Mutating a minibinder against a helix-turn-helix regulator

The target is a helix-turn-helix transcriptional regulator from Chloroflexaceae.

Target sequence: MRSNMYLLMGRKAQRENRRITLRTVADETNISYYTVNAIATERIREYPKDVLAELCTYFQCGVGDLLTLADVPDLPVEGGK

Starting binder sequence: SMSFDERMTASFNEVEKRVKALAKEKGRKLSLKEIWEIIVETAKKYGVEKNLELYKNFAKILLEDQ

The predicted pose of the binder on its target:
């Protein structure tokens, strides 16, 4: 499962002409920074339904806009270290 | 100085802008390879190239939304 958090944050920041960070998302929702960060970096194993509802309300999107089940194309990530 | 999540957010915004600009310049839709090259270059610019796994779905979305 893939998280679209950074995409949604970037679009919200552009739409509202302000910076949106993971701290911003946590401060403006009832979700801890730890949980917001874990979702954005795809390190969370369980998604509570109330957290999903808050994020979908915050970003004005559906769950399918926040999370994607389909696998992505095999793309090279060798550009890291 | 920008934090990690600020750099990630900025890189996603810049990728979207660069993809749209290049498609307009070429007068056609970009291939997945062309989108990925923009992503890799932009991630390097923002020092987040170790996180390219987080861009794979974004590349798919950009490809499909053209």
């Amino acid at each position: 499962m893939r998280s679209n958090m950074y995409l949604l944050m970037g679009r919200k920041a552009q739409r509202e002409n302000r910076r949106i960070t993971l701290r911003t998302v946590a401060d403006e929702t009832n979700i801890s920074y730890y949980t917001v960060n874990a979702i954005a970096t795809e390190r969370i194993r369980e998604y509570p339904k109330d957290v999903l509802a808050e994020l979908c309300t915050y970003f004005q999107c559906g769950v399918g806009d926040l999370l994607t089940l389909a696998d992505v194309p095999d793309l090279p990530v060798e550009g890291g270290k | 100085s920008m934090s990690f999540d600020e750099r990630m957010t900025a890189s996603f915004n810049e990728v979207e802008k660069r993809v749209k600009a290049l498609a307009k310049e070429k007068g056609r839709k970009l291939s997945l390879k062309e989108i990925w090259e923009i992503i890799v270059e932009t991630a390097k610019k923002y020092g987040v190239e170790k996180n390219l796994e987080l861009y794979k779905n974004f590349a798919k979305i950009l490809l499909e939304d053209q």

All structures here are computed, and each outcome is a prediction made from the modelled interface, not a measurement.

Round 1. Q: What does K60V, in the binder's third helix, do to the starting design?
A: The predicted effect is negative. Neither version settles reliably on the target, so no contacts can explain the difference. The starting design remains the running best.

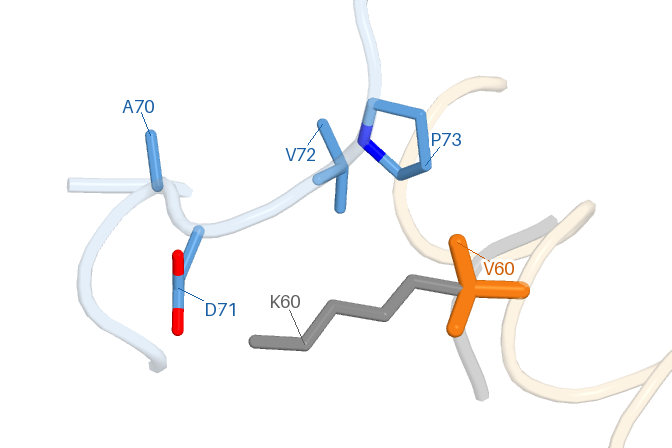
K60V with target A70, D71, V72 and P73, showing the old side chain in gray, the new in orange and target residues in blue. In every panel, a dashed line is a polar contact in that particular model; only those that persist from model to model count as bonds in the text.

Round 2. Q: How does E6V, in the binder's first helix, fare?
A: It is predicted to be neutral. The binder's placement is uncertain with either glutamate or valine, and the mutation is not kept.

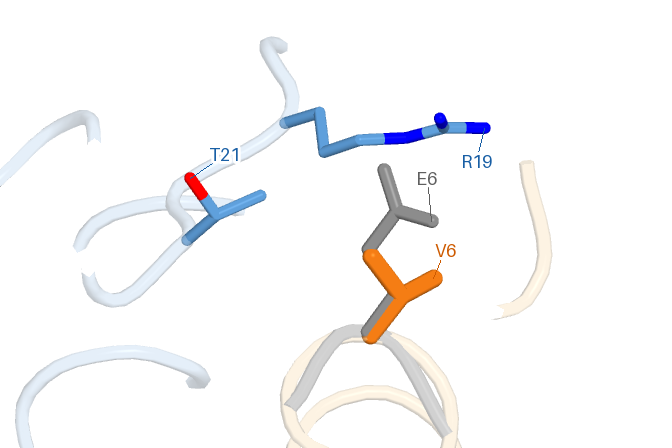
E6V with target R19 and T21.

Round 3. Q: What follows from T9V in the first helix?
A: A predicted gain. The previously unsettled binder now takes a defined position, with V9 against target M9. Valine resembles threonine in shape but replaces its hydroxyl with a methyl, which probably suits the nonpolar methionine. This becomes the running best.

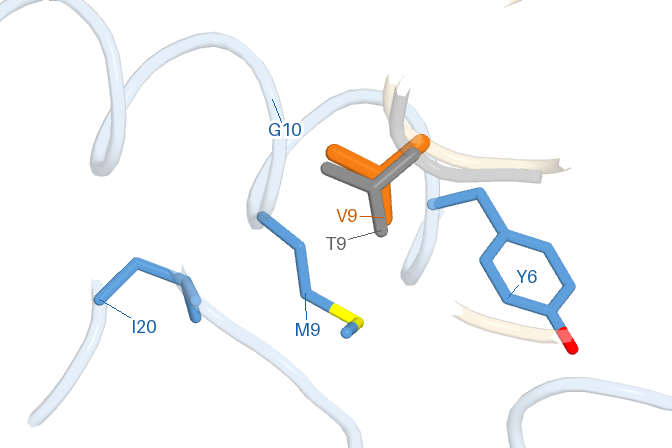
T9V with target Y6, M9, G10 and I20.

Round 4. Q: What happens with E53L in the third helix?
A: The design is predicted to bind more weakly. Leucine still touches target R2 but cannot form glutamate's salt bridge to it. New contacts, binder W36 with target V77 and binder N57 with target T68, apparently do not compensate. E53 stays.

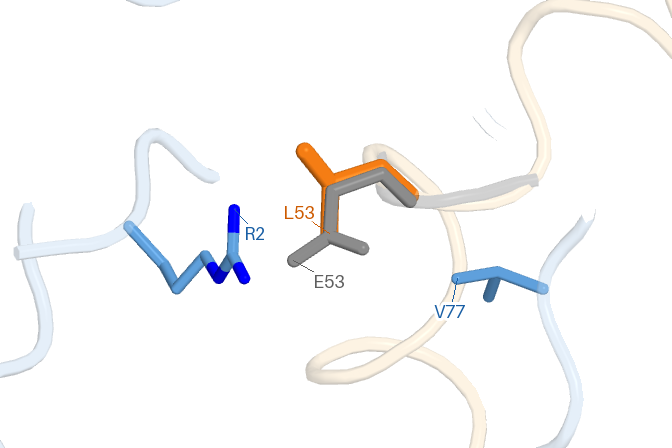
E53L with target R2 and V77.

Round 5. Q: How does E49D+I61V, in a binder loop and the third helix, compare?
A: The pair is predicted to be deleterious and is dropped. Beforehand, E49 grazes target V77 and I61 rests on target L7; afterward, the binder has no reliable placement. Shortening I61 may loosen the hydrophobic contact, but neither mutation is tested alone.

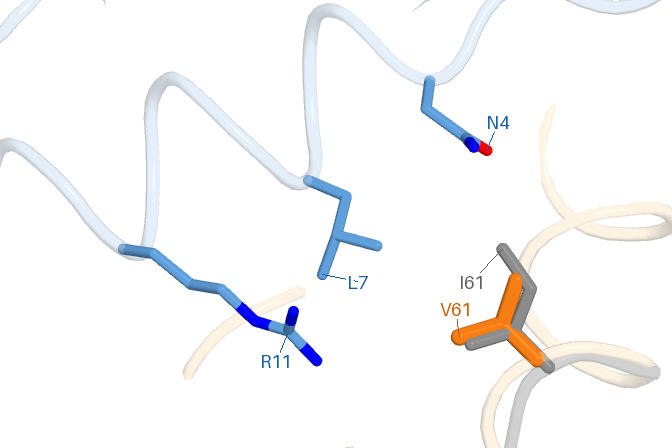
I61V with target N4, L7 and R11.

Round 6. Q: What does the loop mutation E49L do?
A: It brings a predicted loss, so E49 stays. A glancing contact with target V77 gives way to one with target G80, and binder N57 comes to rest on target T68. These small shifts do not explain the result.

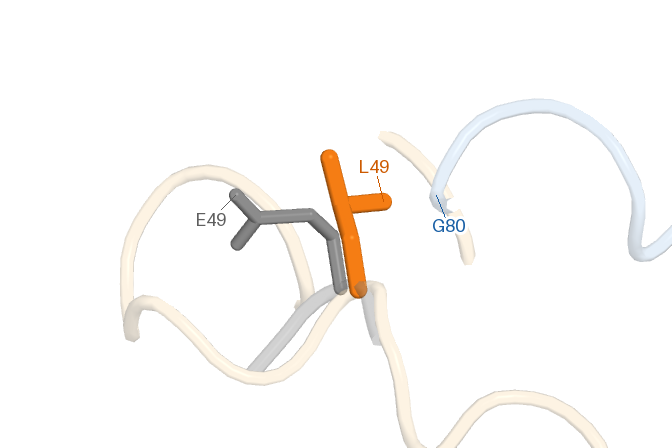
E49L with target G80.

Round 7. Q: What is the effect of V9F in the first helix?
A: It is predicted to be severely damaging. Valine sits against target M9, whereas the phenylalanine version finds no dependable position. Both are hydrophobic, so the aromatic ring is probably too bulky for this spot. V9 is retained.

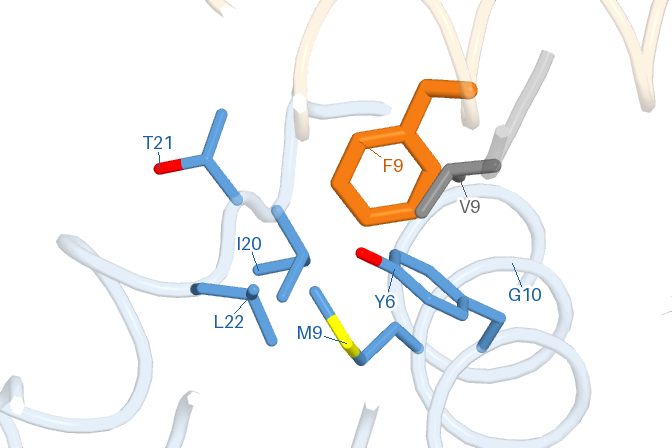
V9F with target Y6, M9, G10 and I20 to L22.

Round 8. Q: How does K56V, in the third helix, turn out?
A: The predicted effect is negative. Lysine lies along target V72, L75 and V77 and hydrogen bonds to the L75 backbone; valine keeps only the packing against L75. Binder W36 and E53 also lose their bonds to target P76 and R2, although binder W36 gains contact with target V77 and binder K60 pairs with target D71. Lysine's reach and polar tip both seem useful, and it stays.

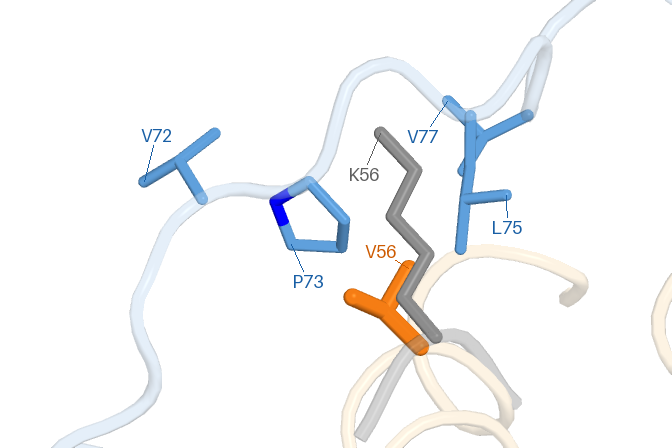
K56V with target V72, P73, L75 and V77.

Round 9. Q: What about A59V, a turn along the same helix?
A: The mutant is predicted to bind more weakly and is set aside. Alanine only brushes target L75, while valine packs against it, and binder E16 gains contact with target L7. However, binder K56 now sits near target R2, and repulsion between them might offset the added packing, though the contacts leave the cause unclear.

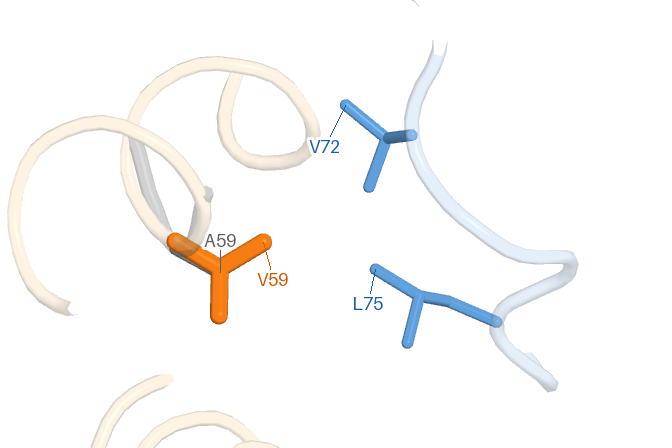
A59V with target V72 and L75.

Round 10. Q: What does N57S do in the third helix?
A: It is predicted to be beneficial and joins the running best. Serine keeps asparagine's contact with target R2 and hydrogen bond to target N4, giving up the bond to target T68. Binder L32 now meets target V72, and binder K56 bonds to the target P73 backbone, despite nearing the like charge of R2. The smaller side chain may let its neighbors settle closer.

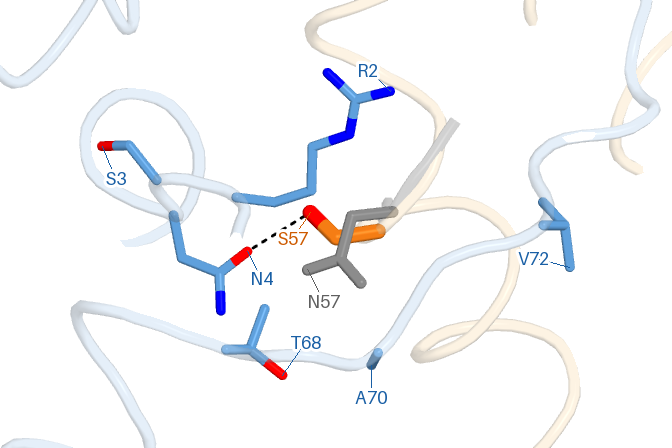
N57S with target R2, N4, T68 and V72.

Round 11. Q: How does V9S+E53D, in the first and third helices, fare?
A: It gives a large predicted loss and is discarded. In the running best, V9 touches target M9, while E53 pairs with target R2 and contacts target V77. The mutant cannot be placed reliably. Lost hydrophobic surface, a shorter acid or both could be responsible.

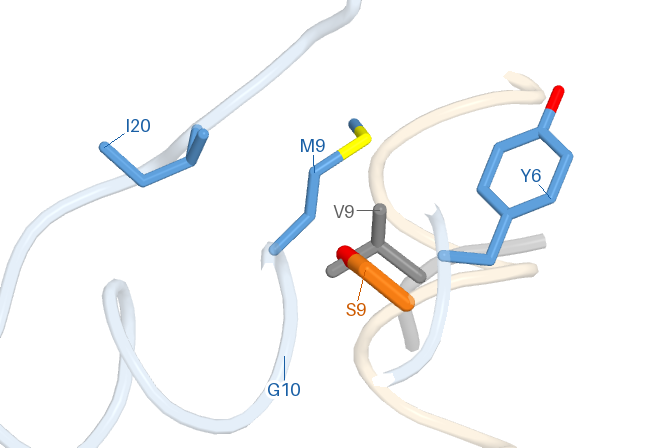
V9S with target Y6, M9, G10 and I20.

Round 12. Q: What comes of D65E, near the end of the third helix?
A: The design is predicted to bind more tightly. Aspartate hardly reaches target R11, but glutamate, one carbon longer, forms a salt bridge with it. That seems to outweigh losing the hydrogen bond from binder K56 to the target P73 backbone. D65E is carried forward.

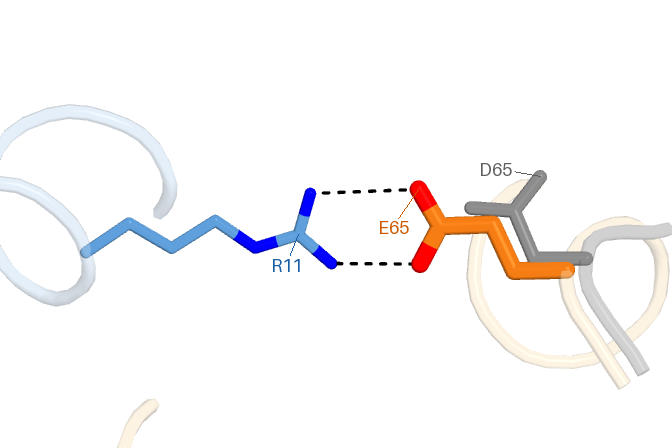
D65E with target R11.

Round 13. Q: What is the result of F12L in the first helix?
A: It is predicted to be deleterious. Phenylalanine spans target Y6 and L7, while leucine reaches only Y6. Among other shifts, binder L54 leaves target T41, and binder K60 moves from target V72 to P73. The broad ring probably covers this patch better, and F12 stays.

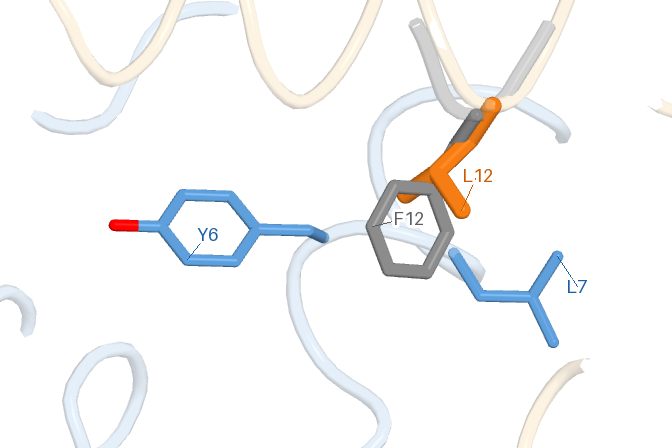
F12L with target Y6 and L7.

Round 14. Q: How does D5E, early in the first helix, compare?
A: The predicted effect is strongly negative, so D5 stays. Like aspartate, glutamate touches target L22 and hydrogen bonds to its backbone. It adds a bond to target Y33, while binder K60 loses contact with target V72. The contacts do not account for so large a drop.

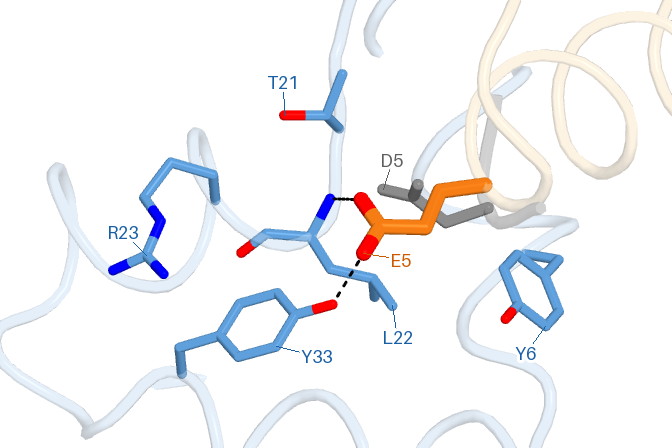
D5E with target Y6, T21, L22, R23 and Y33.

Round 15. Q: What does V9S+E49D, in the first helix and the loop, do?
A: The design is predicted to bind far more weakly and is not kept. It loses its defined position on the target. Since V9 rests on target M9 and E49 has no lasting contact, V9S is the likelier cause, though no round isolates it.

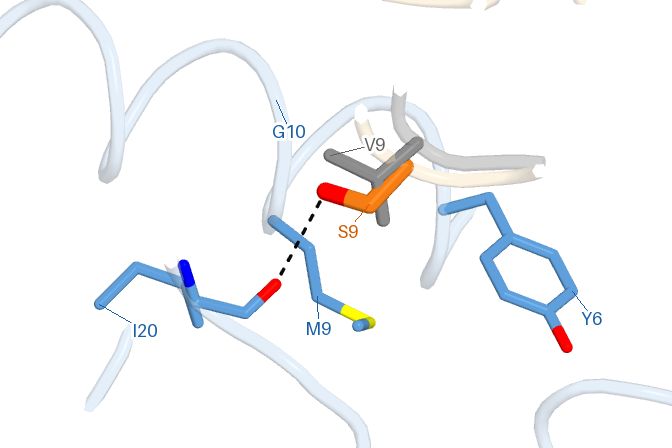
V9S with target Y6, M9, G10 and I20.

Round 16. Q: What happens with D5Q in the first helix?
A: A large predicted loss, and D5 is retained. Glutamine still touches target L22 but trades the bond to its backbone for bonds to target Y6 and N37, also packing against Y6. Binder E6 comes away from target T21. As glutamate also fares badly, the extra length may be the problem.

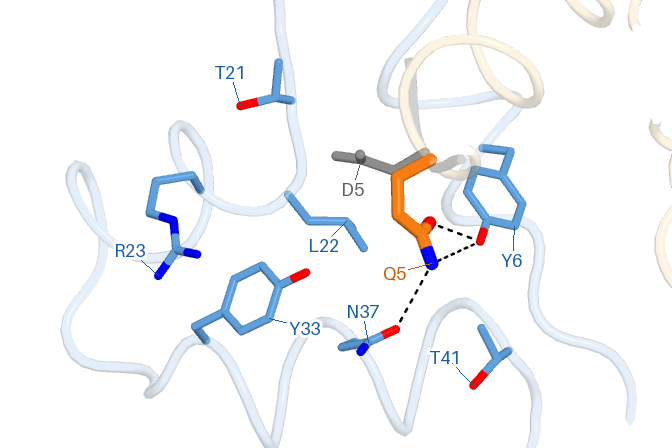
D5Q with target Y6, T21, L22 and N37.

Round 17. Q: How does N13Q+K33E, in the first and second helices, turn out?
A: The pair is predicted to be advantageous, and both join the running best. N13 touches target G10 and Q14; glutamine leaves Q14 but stays on G10 and hydrogen bonds to its backbone. Binder position 33 has no lasting contact either way. The new bond is a plausible cause, but the mutations are not tested separately.

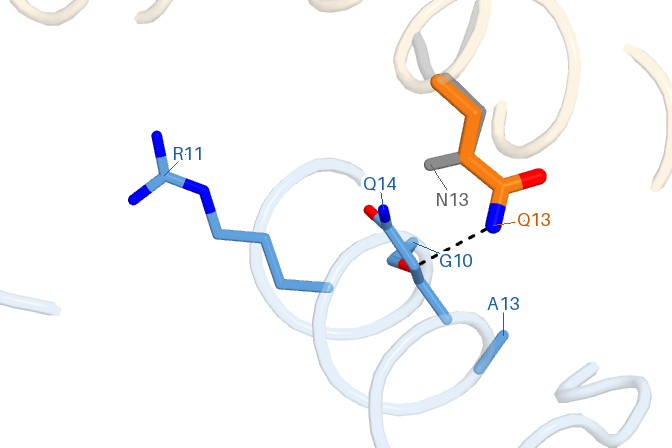
N13Q with target G10, R11, A13 and Q14.

Round 18. Q: What follows from L54Y+K60M in the third helix?
A: The pair is predicted to be damaging and is dropped. Tyrosine keeps leucine's contacts with target T41 and E42 and adds a hydrogen bond to the T41 backbone. Binder position 60 shifts from target A70 and D71 to V72 and P73. Binder E53 loses its salt bridge to target R2 and its contact with target V77, which may explain the outcome without singling out either mutation.

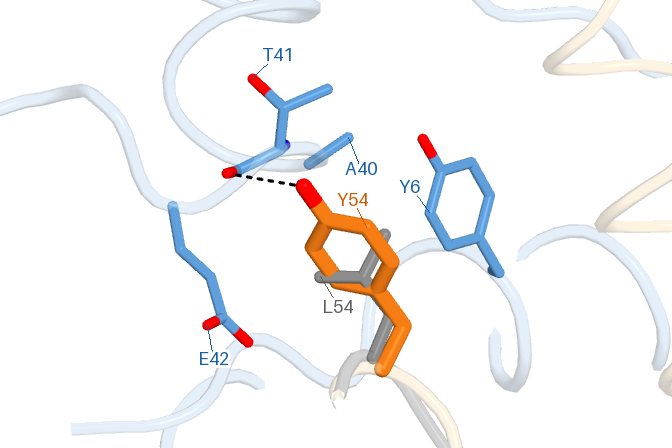
L54Y with target Y6, A40, T41 and E42.

The best design overall comes from round 17 and carries T9V+N13Q+K33E+N57S+D65E. It has a confidently modelled interface and is predicted to bind far more tightly than the start.

Final binder sequence: SMSFDERMVASFQEVEKRVKALAKEKGRKLSLEEIWEIIVETAKKYGVEKNLELYKSFAKILLEEQ

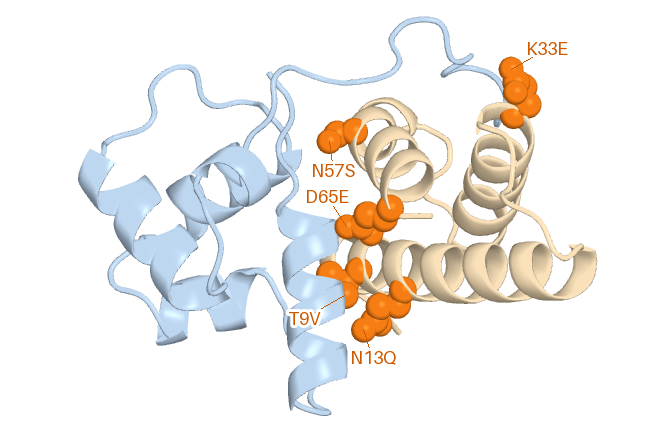
The final complex, with the target pale blue, the binder pale orange and side chains that differ from the start as orange spheres.

What does this target want from a binder? On the binder's first helix, the predictions favor a compact hydrophobic valine at position 9 against target M9, an aromatic ring at 12 across target Y6 and L7, and a short aspartate at 5 bonding to the target L22 backbone. Glutamine at 13, reaching the target G10 backbone, probably helps too.

On the third helix, they favor a small polar serine at 57 beside target N4, and a long lysine at 56 along the target loop from D71 to V77, which binder L32 and W36 also cover. Glutamates at 53 and 65 pair with target R2 and R11. In the final model, binder E6 and E16 likewise pair with target R19 and R11.

The predictions disfavor a bulky or polar residue at binder position 9, a longer one at 5, smaller aliphatic ones at 12 and 56, and removal of the charge at 53. Added contact alone is not enough, as A59V and D5E show: the predictions favor side chains whose length and chemistry both fit their site.